Our target is a bacterial DUF4326 domain-containing protein: MPERVQLSRKKGWRMPPNTVSVARPTKWGNPFKVGRPGSGLPEHKTQQGAVSAFRRAILNPVGGHGHLLDFDPHEVVALRGKNLACWCLLHEPCHADVLLEIANRPLICEVTRV

We start from this 78-residue minibinder: QPFEIGKIPSEKELKKMVKVLKKYGLNISIKELKKKREKEKNEPEKFSLFQAKLSKELKKKHKSKLSHYELYALYKIQ

A model of the two together, with the target as the first chain:
């Protein structure tokens, strides 16, 4: 089961196998920051608000400012089955949660039936 | 009109992709796209990564000229 990993600067800490960093400055970084002026909407006043904006940018790119992402939403499939690492504390909201959810959604529908 | 990652595009959606691709100089025929869709119908991850590759090529050529509408057509078939 792919999961979040918290990055660390402690001596001896190493990235676990099958793990990709999604922290800035990687292309996977969340461009929606707490306290950053946007529309003035409450979602930028908290970490959860910034994560919600990230979700909307992927799922509804035109209305959710998808042009601010440094990746095409289709690229998220490349993160499937991989742990995702960021600096966020494991108990706090993180855009890595959004990437984990979307990357690991069921992909197959009735198109595969014969 | 939520984006559905990994969804295999319909023929109508492929036609919209061709229009965007031709407008920005990426000449892939509807016949070629339909053939690739059929080949990859059981591997939707491959087709999604192909779409991402096309978007990357468009962004590389026309980074500041792509409109939200054209980018949306590549991410989410209208």
């Amino acid at each position: 089961m792919p999961e979040r990993v918290q990055l660390s600067r402690k001596k001896g800490w190493r990235m676990p196998p099958n793990t990709v960093s999604v922290a800035r400055p990687t292309k996977w970084g969340n461009p929606f920051k707490v306290g950053r002026p946007g529309s003035g909407l409450p979602e930028h006043k908290t970490q959860q608000g910034a994560v919600s904006a990230f979700r909307r940018a992927i799922l509804n790119p035109v209305g959710g400012h998808g042009h601010l992402l440094d990746f095409d939403p289709h690229e998220v499939v490349a993160l499937r089955g991989k742990n995702l690492a960021c600096w966020c504390l494991l108990h706090e909201p993180c855009h890595a949660d959004v990437l984990l959810e979307i990357a690991n959604r069921p992909l197959i529908c009735e198109v595969t039936r014969v | 009109q939520p984006f559905e990652i990994g969804k295999i595009p319909s023929e109508k959606e492929l036609k919209k992709m061709v229009k965007v691709l031709k407008k920005y100089g990426l000449n892939i025929s509807i016949k070629e796209l339909k053939k690739k869709r059929e080949k990859e119908k059981n591997e939707p991850e491959k087709f999604s990564l192909f779409q991402a590759k096309l978007s990357k090529e468009l962004k590389k050529k026309h980074k500041s000229k792509l409109s939200h509408y054209e980018l949306y057509a590549l991410y989410k078939i209208q």

The site is a largely helical surface of the target, where hydrophobic Leu59, Pro61, Val62, Pro73, Val76, Val77 and Ile102 lie alongside Asp72, His74, Glu75 and Arg80. The binder covers it with an N-terminal loop and its third and fourth helices. All structures and outcomes here are computed, with nothing measured in the lab. Each mutant is compared with the best design so far, which we call the parent sequence.

We begin with histidine in place of Phe3 and phenylalanine in place of Tyr69, and the prediction is a large loss in affinity. In the binder's loop, Phe3 makes a backbone hydrogen bond to the target's Leu59 and rests against Leu59, Pro73 and His74, whereas Tyr69, in helix 4, has no lasting contact. The mutant cannot be placed reliably on the target. A more polar ring may suit that pocket poorly, but we cannot separate the two substitutions.

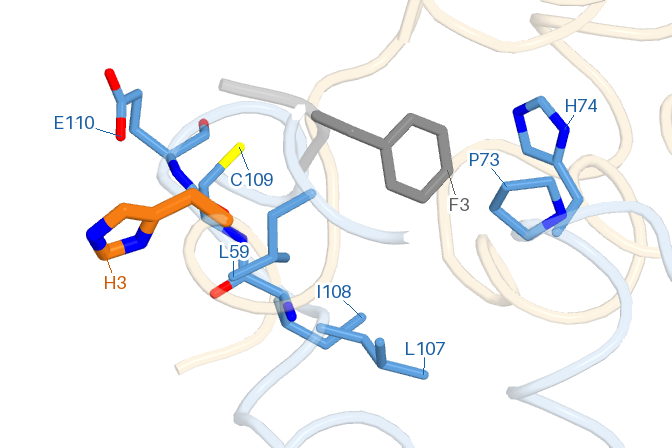
Histidine (orange) in place of Phe3 (gray), laid onto the parent's pose, with target residues including Leu59, Pro73 and His74 in blue. Only one of the repeated predictions is pictured each time, with dashes for its possible hydrogen bonds; the text counts only contacts that most of the models share.

Aspartate in place of Ala52 is predicted to be strongly affinity-reducing. This helix 3 alanine sits against the target's Asp72 and Glu75, and the mutant has no dependable binding pose. The likely trouble is a new negative charge pressed against acidic neighbours.

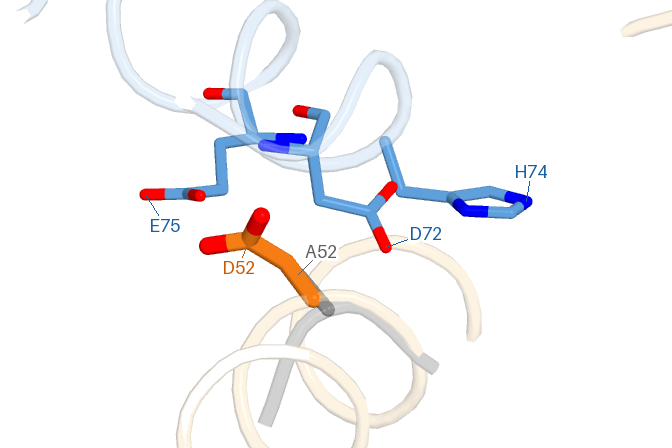
Aspartate in place of Ala52, laid onto the parent's pose, with the target's Asp72, His74 and Glu75.

With serine in place of Pro2, the modelled complex appears far less stable. The binder's proline only grazes the target's Leu59 and Asn60, yet with serine the prediction settles on no clear arrangement. So slight a contact does not explain so large an effect.

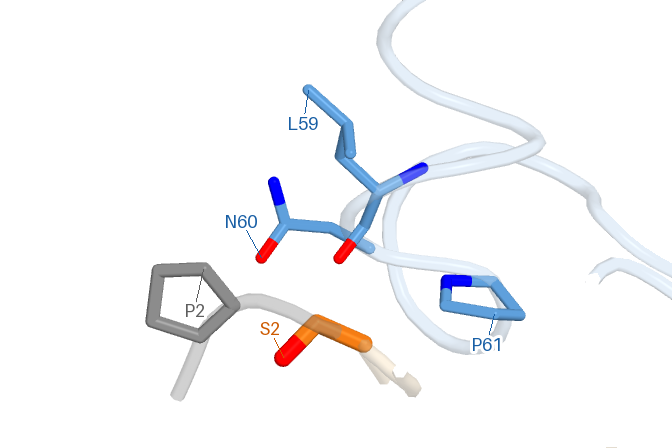
Serine in place of Pro2, laid onto the parent's pose, with the target's Leu59, Asn60 and Pro61.

Leucine in place of Ile5, together with alanine in place of Ser48, gives a predicted gain in affinity. In the loop, isoleucine meets the target's Val76, Val77 and Ile102; leucine keeps the latter two and trades Val76 for His74 and Ala103. In helix 3, alanine keeps serine's contact with Val77 but leaves His74. The binder's Phe3 also reaches the target's Ile58, and its Gln51 hydrogen-bonds to His74. A better hydrophobic fit is plausible, though neither substitution can claim it alone. Both enter the parent sequence.

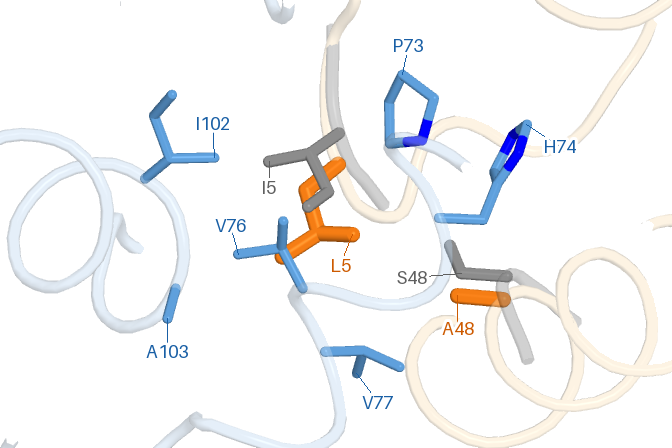
Leucine in place of Ile5 and alanine in place of Ser48, with the target's His74, Val76, Val77, Ile102 and Ala103.

Aspartate in place of Tyr72 comes out as affinity-reducing in the prediction. The helix 4 tyrosine lies against the target's Val62, which aspartate scarcely reaches, and the new contacts from the binder's Phe3 and Gln51 disappear. A short, charged side chain is presumably poor cover for a valine.

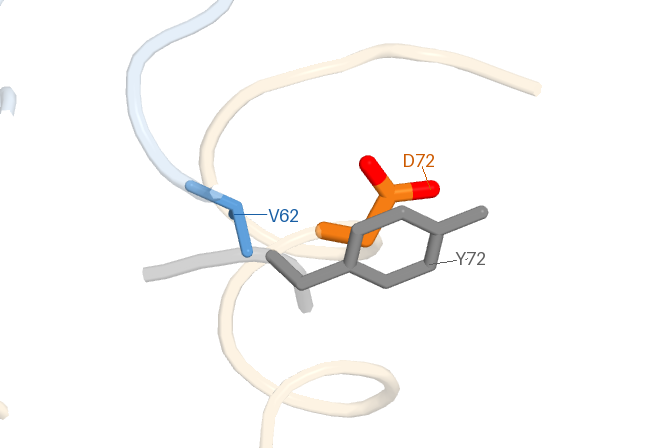
Aspartate in place of Tyr72, with the target's Val62.

Carrying glutamine in place of Pro2, the computed complex appears more stable. Where proline brushes the target's Leu59 and Asn60, glutamine settles against Leu59. Its longer side chain may supply packing that neither proline nor serine can offer. Gln2 joins the parent sequence.

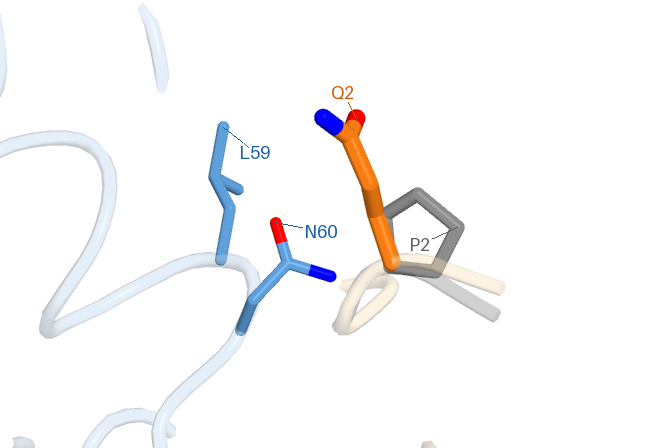
Glutamine in place of Pro2, with the target's Leu59 and Asn60.

For threonine in place of Glu4, we get a large predicted loss in affinity. This loop glutamate only skims the target's Ile108, but the mutant has no convincing docked structure. The contacts leave that unexplained; perhaps a side chain branching so near the backbone disturbs the loop.

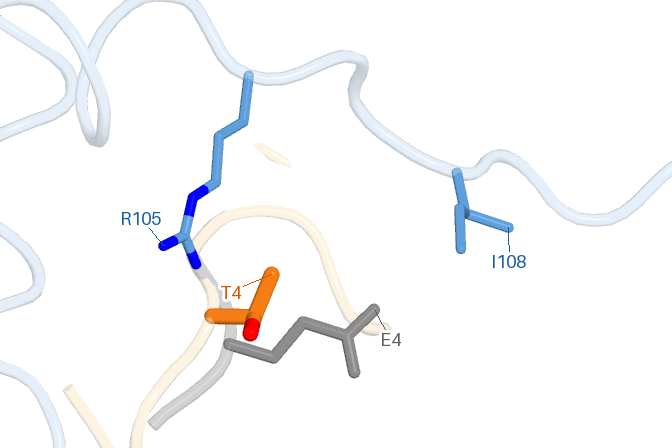
Threonine in place of Glu4, laid onto the parent's pose, with the target's Arg105 and Ile108.

Isoleucine in place of Ser55 is predicted to be strongly affinity-enhancing. The helix 3 serine hydrogen-bonds to the target's Asp72, while isoleucine only lightly touches Asp72 and His74. Around it, the binder's Phe3 gains the target's Pro61, Ala48 gains His74, and Lys76 forms a hydrogen bond to His74. The binder's Glu45 loses packing with Arg80, and Ala52 with His74 and Glu75. The benefit may therefore come from a resettling of the interface that outweighs the lost hydrogen bond. We carry Ile55 forward.

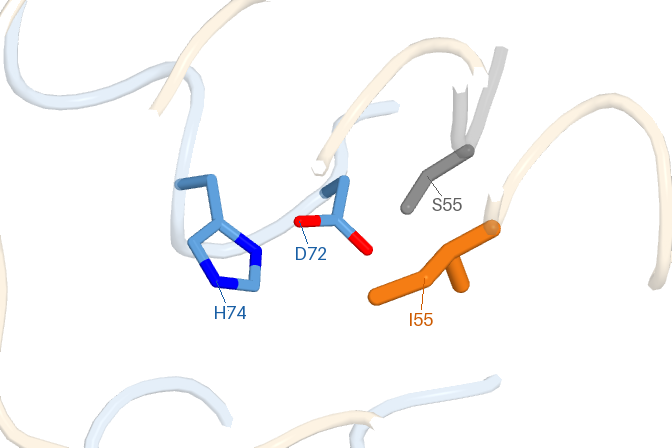
Isoleucine in place of Ser55, with the target's Asp72 and His74.

With leucine in place of Gln51 and aspartate in place of Glu70, the modelled complex appears about as stable as before. Leucine, in helix 3, leans on the target's His74 as glutamine does, and neither acid at binder position 70 engages the target. The hydrogen bond from the binder's Lys76 is lost at no evident net cost. The parent sequence stays.

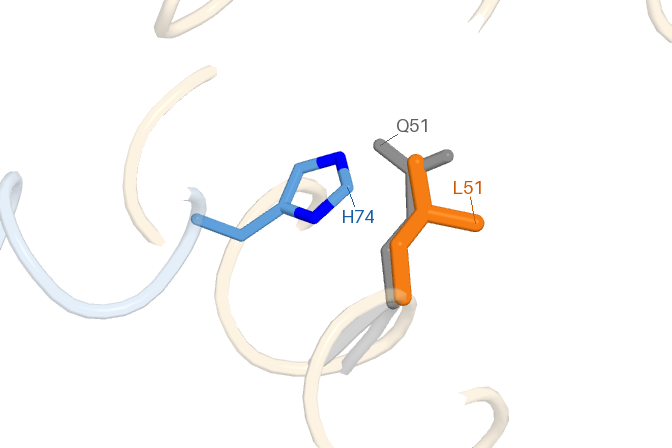
Leucine in place of Gln51, with the target's His74.

Methionine in place of Phe3 brings a predicted loss in affinity. It keeps the backbone hydrogen bond to the target's Leu59 and the same packing partners, Leu59, Pro61, Pro73 and His74. Elsewhere, the binder's Leu71 leaves the target's Val62 and Lys76 loses its bond to His74, although Lys56 moves away from the like-charged Lys27. A rigid aromatic ring may seat the binder better than a flexible chain can.

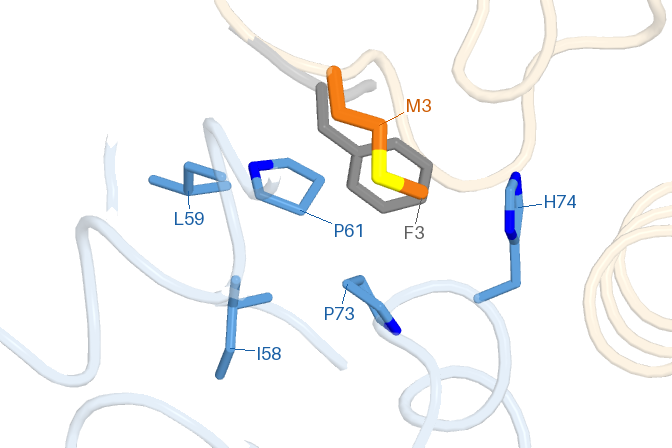
Methionine in place of Phe3, with the target's Ile58, Leu59, Pro61, Pro73 and His74.

Glutamine in place of both Glu4 and Glu43 is computed to be affinity-neutral. Neither loop glutamate holds a steady contact in the current parent sequence. The binder's Gln4 comes to rest on the target's Ile108, while Gln43 stays unengaged, and we keep neither.

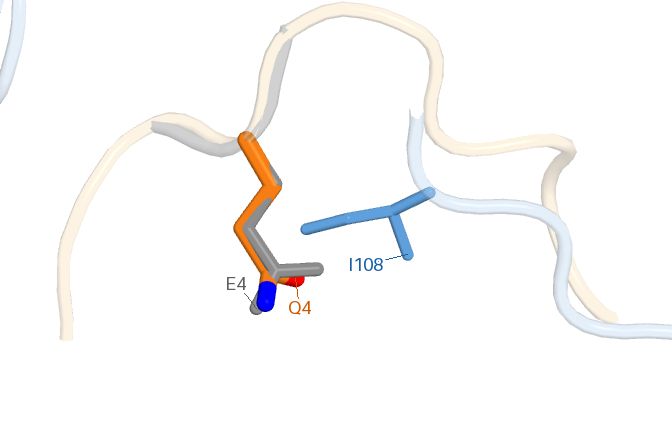
Glutamine in place of Glu4, with the target's Ile108.

Carrying glutamine in place of Glu4 and lysine in place of Glu57, the complex appears about as stable as the parent's in the prediction. Neither binder position holds on to the target, before or after, so the Ile108 contact looks incidental. Since glutamine seems tolerated at position 4, threonine's effect probably reflects its shape more than the missing charge.

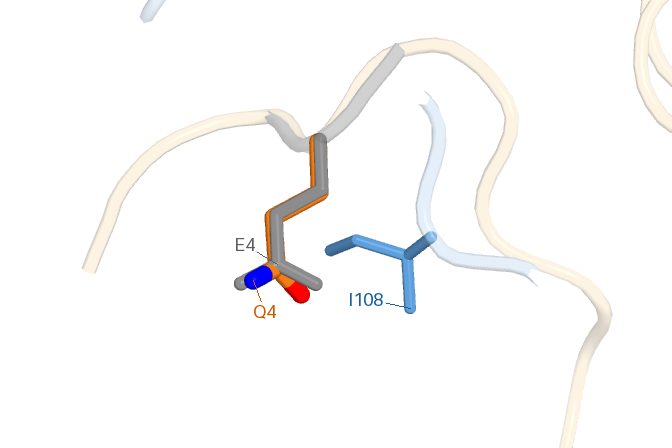
Glutamine in place of Glu4, with the target's Ile108.

Aspartate in place of Glu11 gives essentially no change in predicted affinity. This position in the binder's first helix makes no regular contact with either side chain, and the charge is preserved.

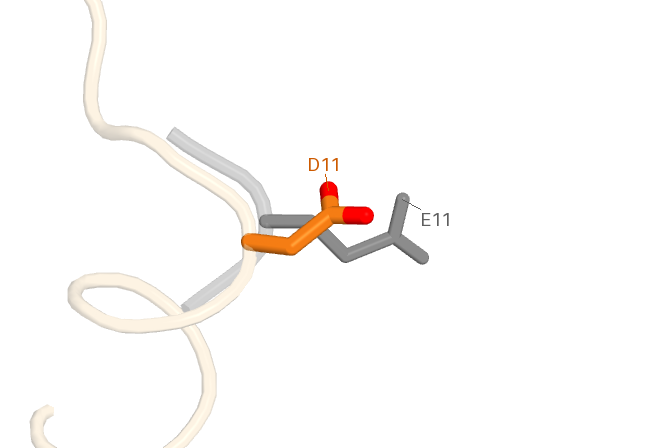
Aspartate in place of Glu11, with no target residue close enough to draw.

Tyrosine in place of Lys7 is affinity-neutral in the model. The loop lysine has no steady partner, whereas tyrosine packs against and hydrogen-bonds to the target's Arg113, which also forms a salt bridge with the binder's Glu4. But the binder's Phe3 loses Pro61, and Lys76 its bond to His74. Gains at the edge may be cancelled by losses at the centre, and the parent sequence stands.

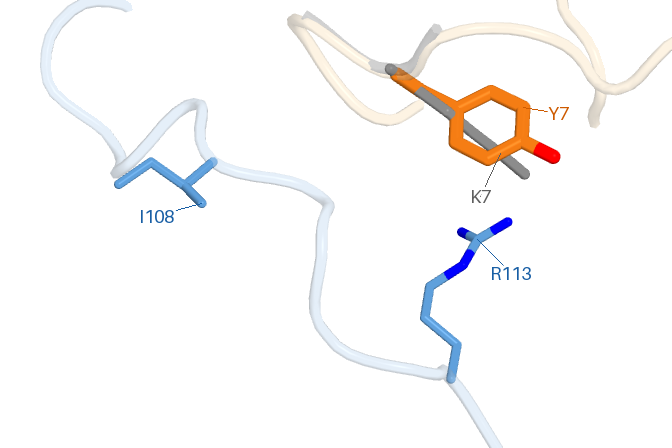
Tyrosine in place of Lys7, with the target's Ile108 and Arg113.

With isoleucine in place of Leu66, the computed complex appears about equally stable. These similar hydrophobic residues occupy a binder loop position, and neither makes lasting contact with the target.

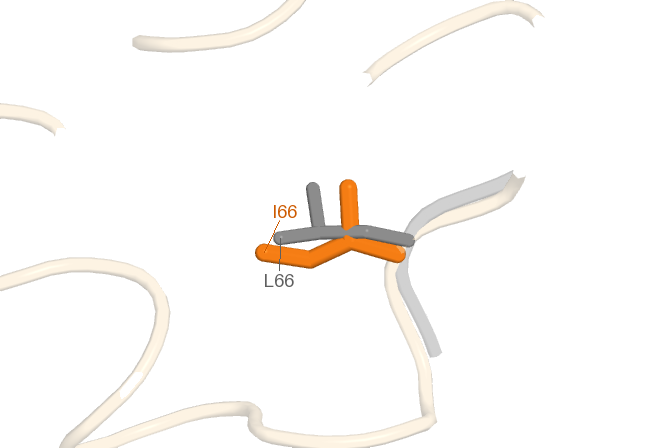
Isoleucine in place of Leu66, with no target residue close enough to draw.

For isoleucine in place of Tyr75, the prediction is a large loss in affinity. The helix 4 tyrosine spreads across the target's Pro61, Asp72, Pro73 and His74, and hydrogen-bonds to Asp72. With isoleucine, no reliable pose emerges. Hydrophobicity alone seems insufficient here: isoleucine lacks both the broad ring and the hydroxyl.

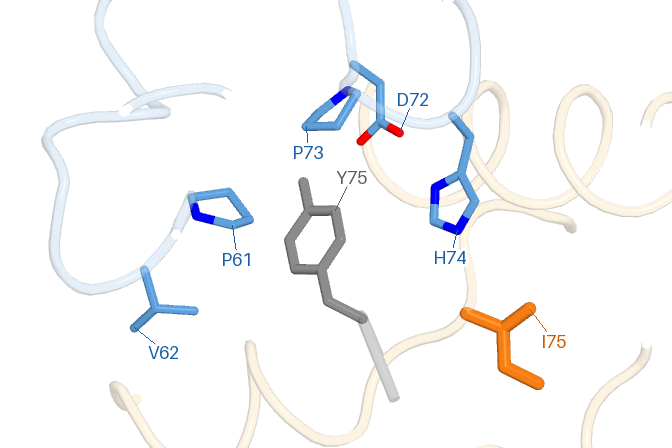
Isoleucine in place of Tyr75, laid onto the parent's pose, with the target's Pro61, Val62, Asp72, Pro73 and His74.

Threonine in place of Leu5 is predicted to be affinity-reducing. The binder's leucine now touches the target's His74, Val76, Val77 and Ile102; threonine keeps the others but falls short of Ile102. Being smaller and more polar, it probably fills this hydrophobic patch less well.

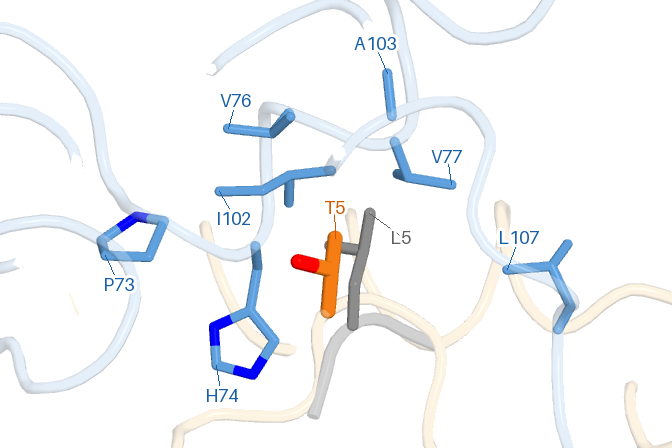
Threonine in place of Leu5, with the target's His74, Val76, Val77 and Ile102.

The best design, then, has glutamine in place of Pro2, leucine in place of Ile5, alanine in place of Ser48 and isoleucine in place of Ser55. Its interface is confidently modelled, and its predicted binding is far stronger than at the start: QQFELGKIPSEKELKKMVKVLKKYGLNISIKELKKKREKEKNEPEKFALFQAKLIKELKKKHKSKLSHYELYALYKIQ

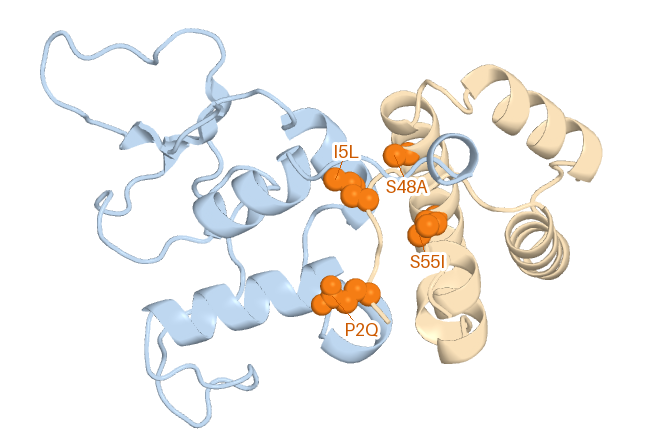
The final complex, with the target pale blue, the binder pale orange and the side chains that differ from the start as orange spheres.

So what does this target want? In the binder's N-terminal loop, the predictions favor glutamine at position 2 against the target's Leu59, phenylalanine at 3 among Leu59, Pro61, Pro73 and His74, and a sizeable hydrophobic residue at 5 that reaches Ile102. In helix 3, they favor isoleucine at 55 and small, uncharged residues at 48 and 52, with the caveat that Ala48 is tested only alongside Leu5. The binder's Glu45 keeps a salt bridge to the target's Arg80, though no mutant probes it. In helix 4, they favor tyrosine at 72 to cover the target's Val62, and tyrosine at 75 to span Pro61, Pro73 and His74 while hydrogen-bonding to Asp72.

The predictions argue against aspartate facing the target's acidic patch or Val62, against giving up the binder's interface aromatics, and against serine at position 2 or threonine at 4 or 5. Changes away from the interface, and added contacts at its edge, bring little predicted benefit here. What the predictions favor is close, largely hydrophobic packing around the target's Pro73, His74 and Val77.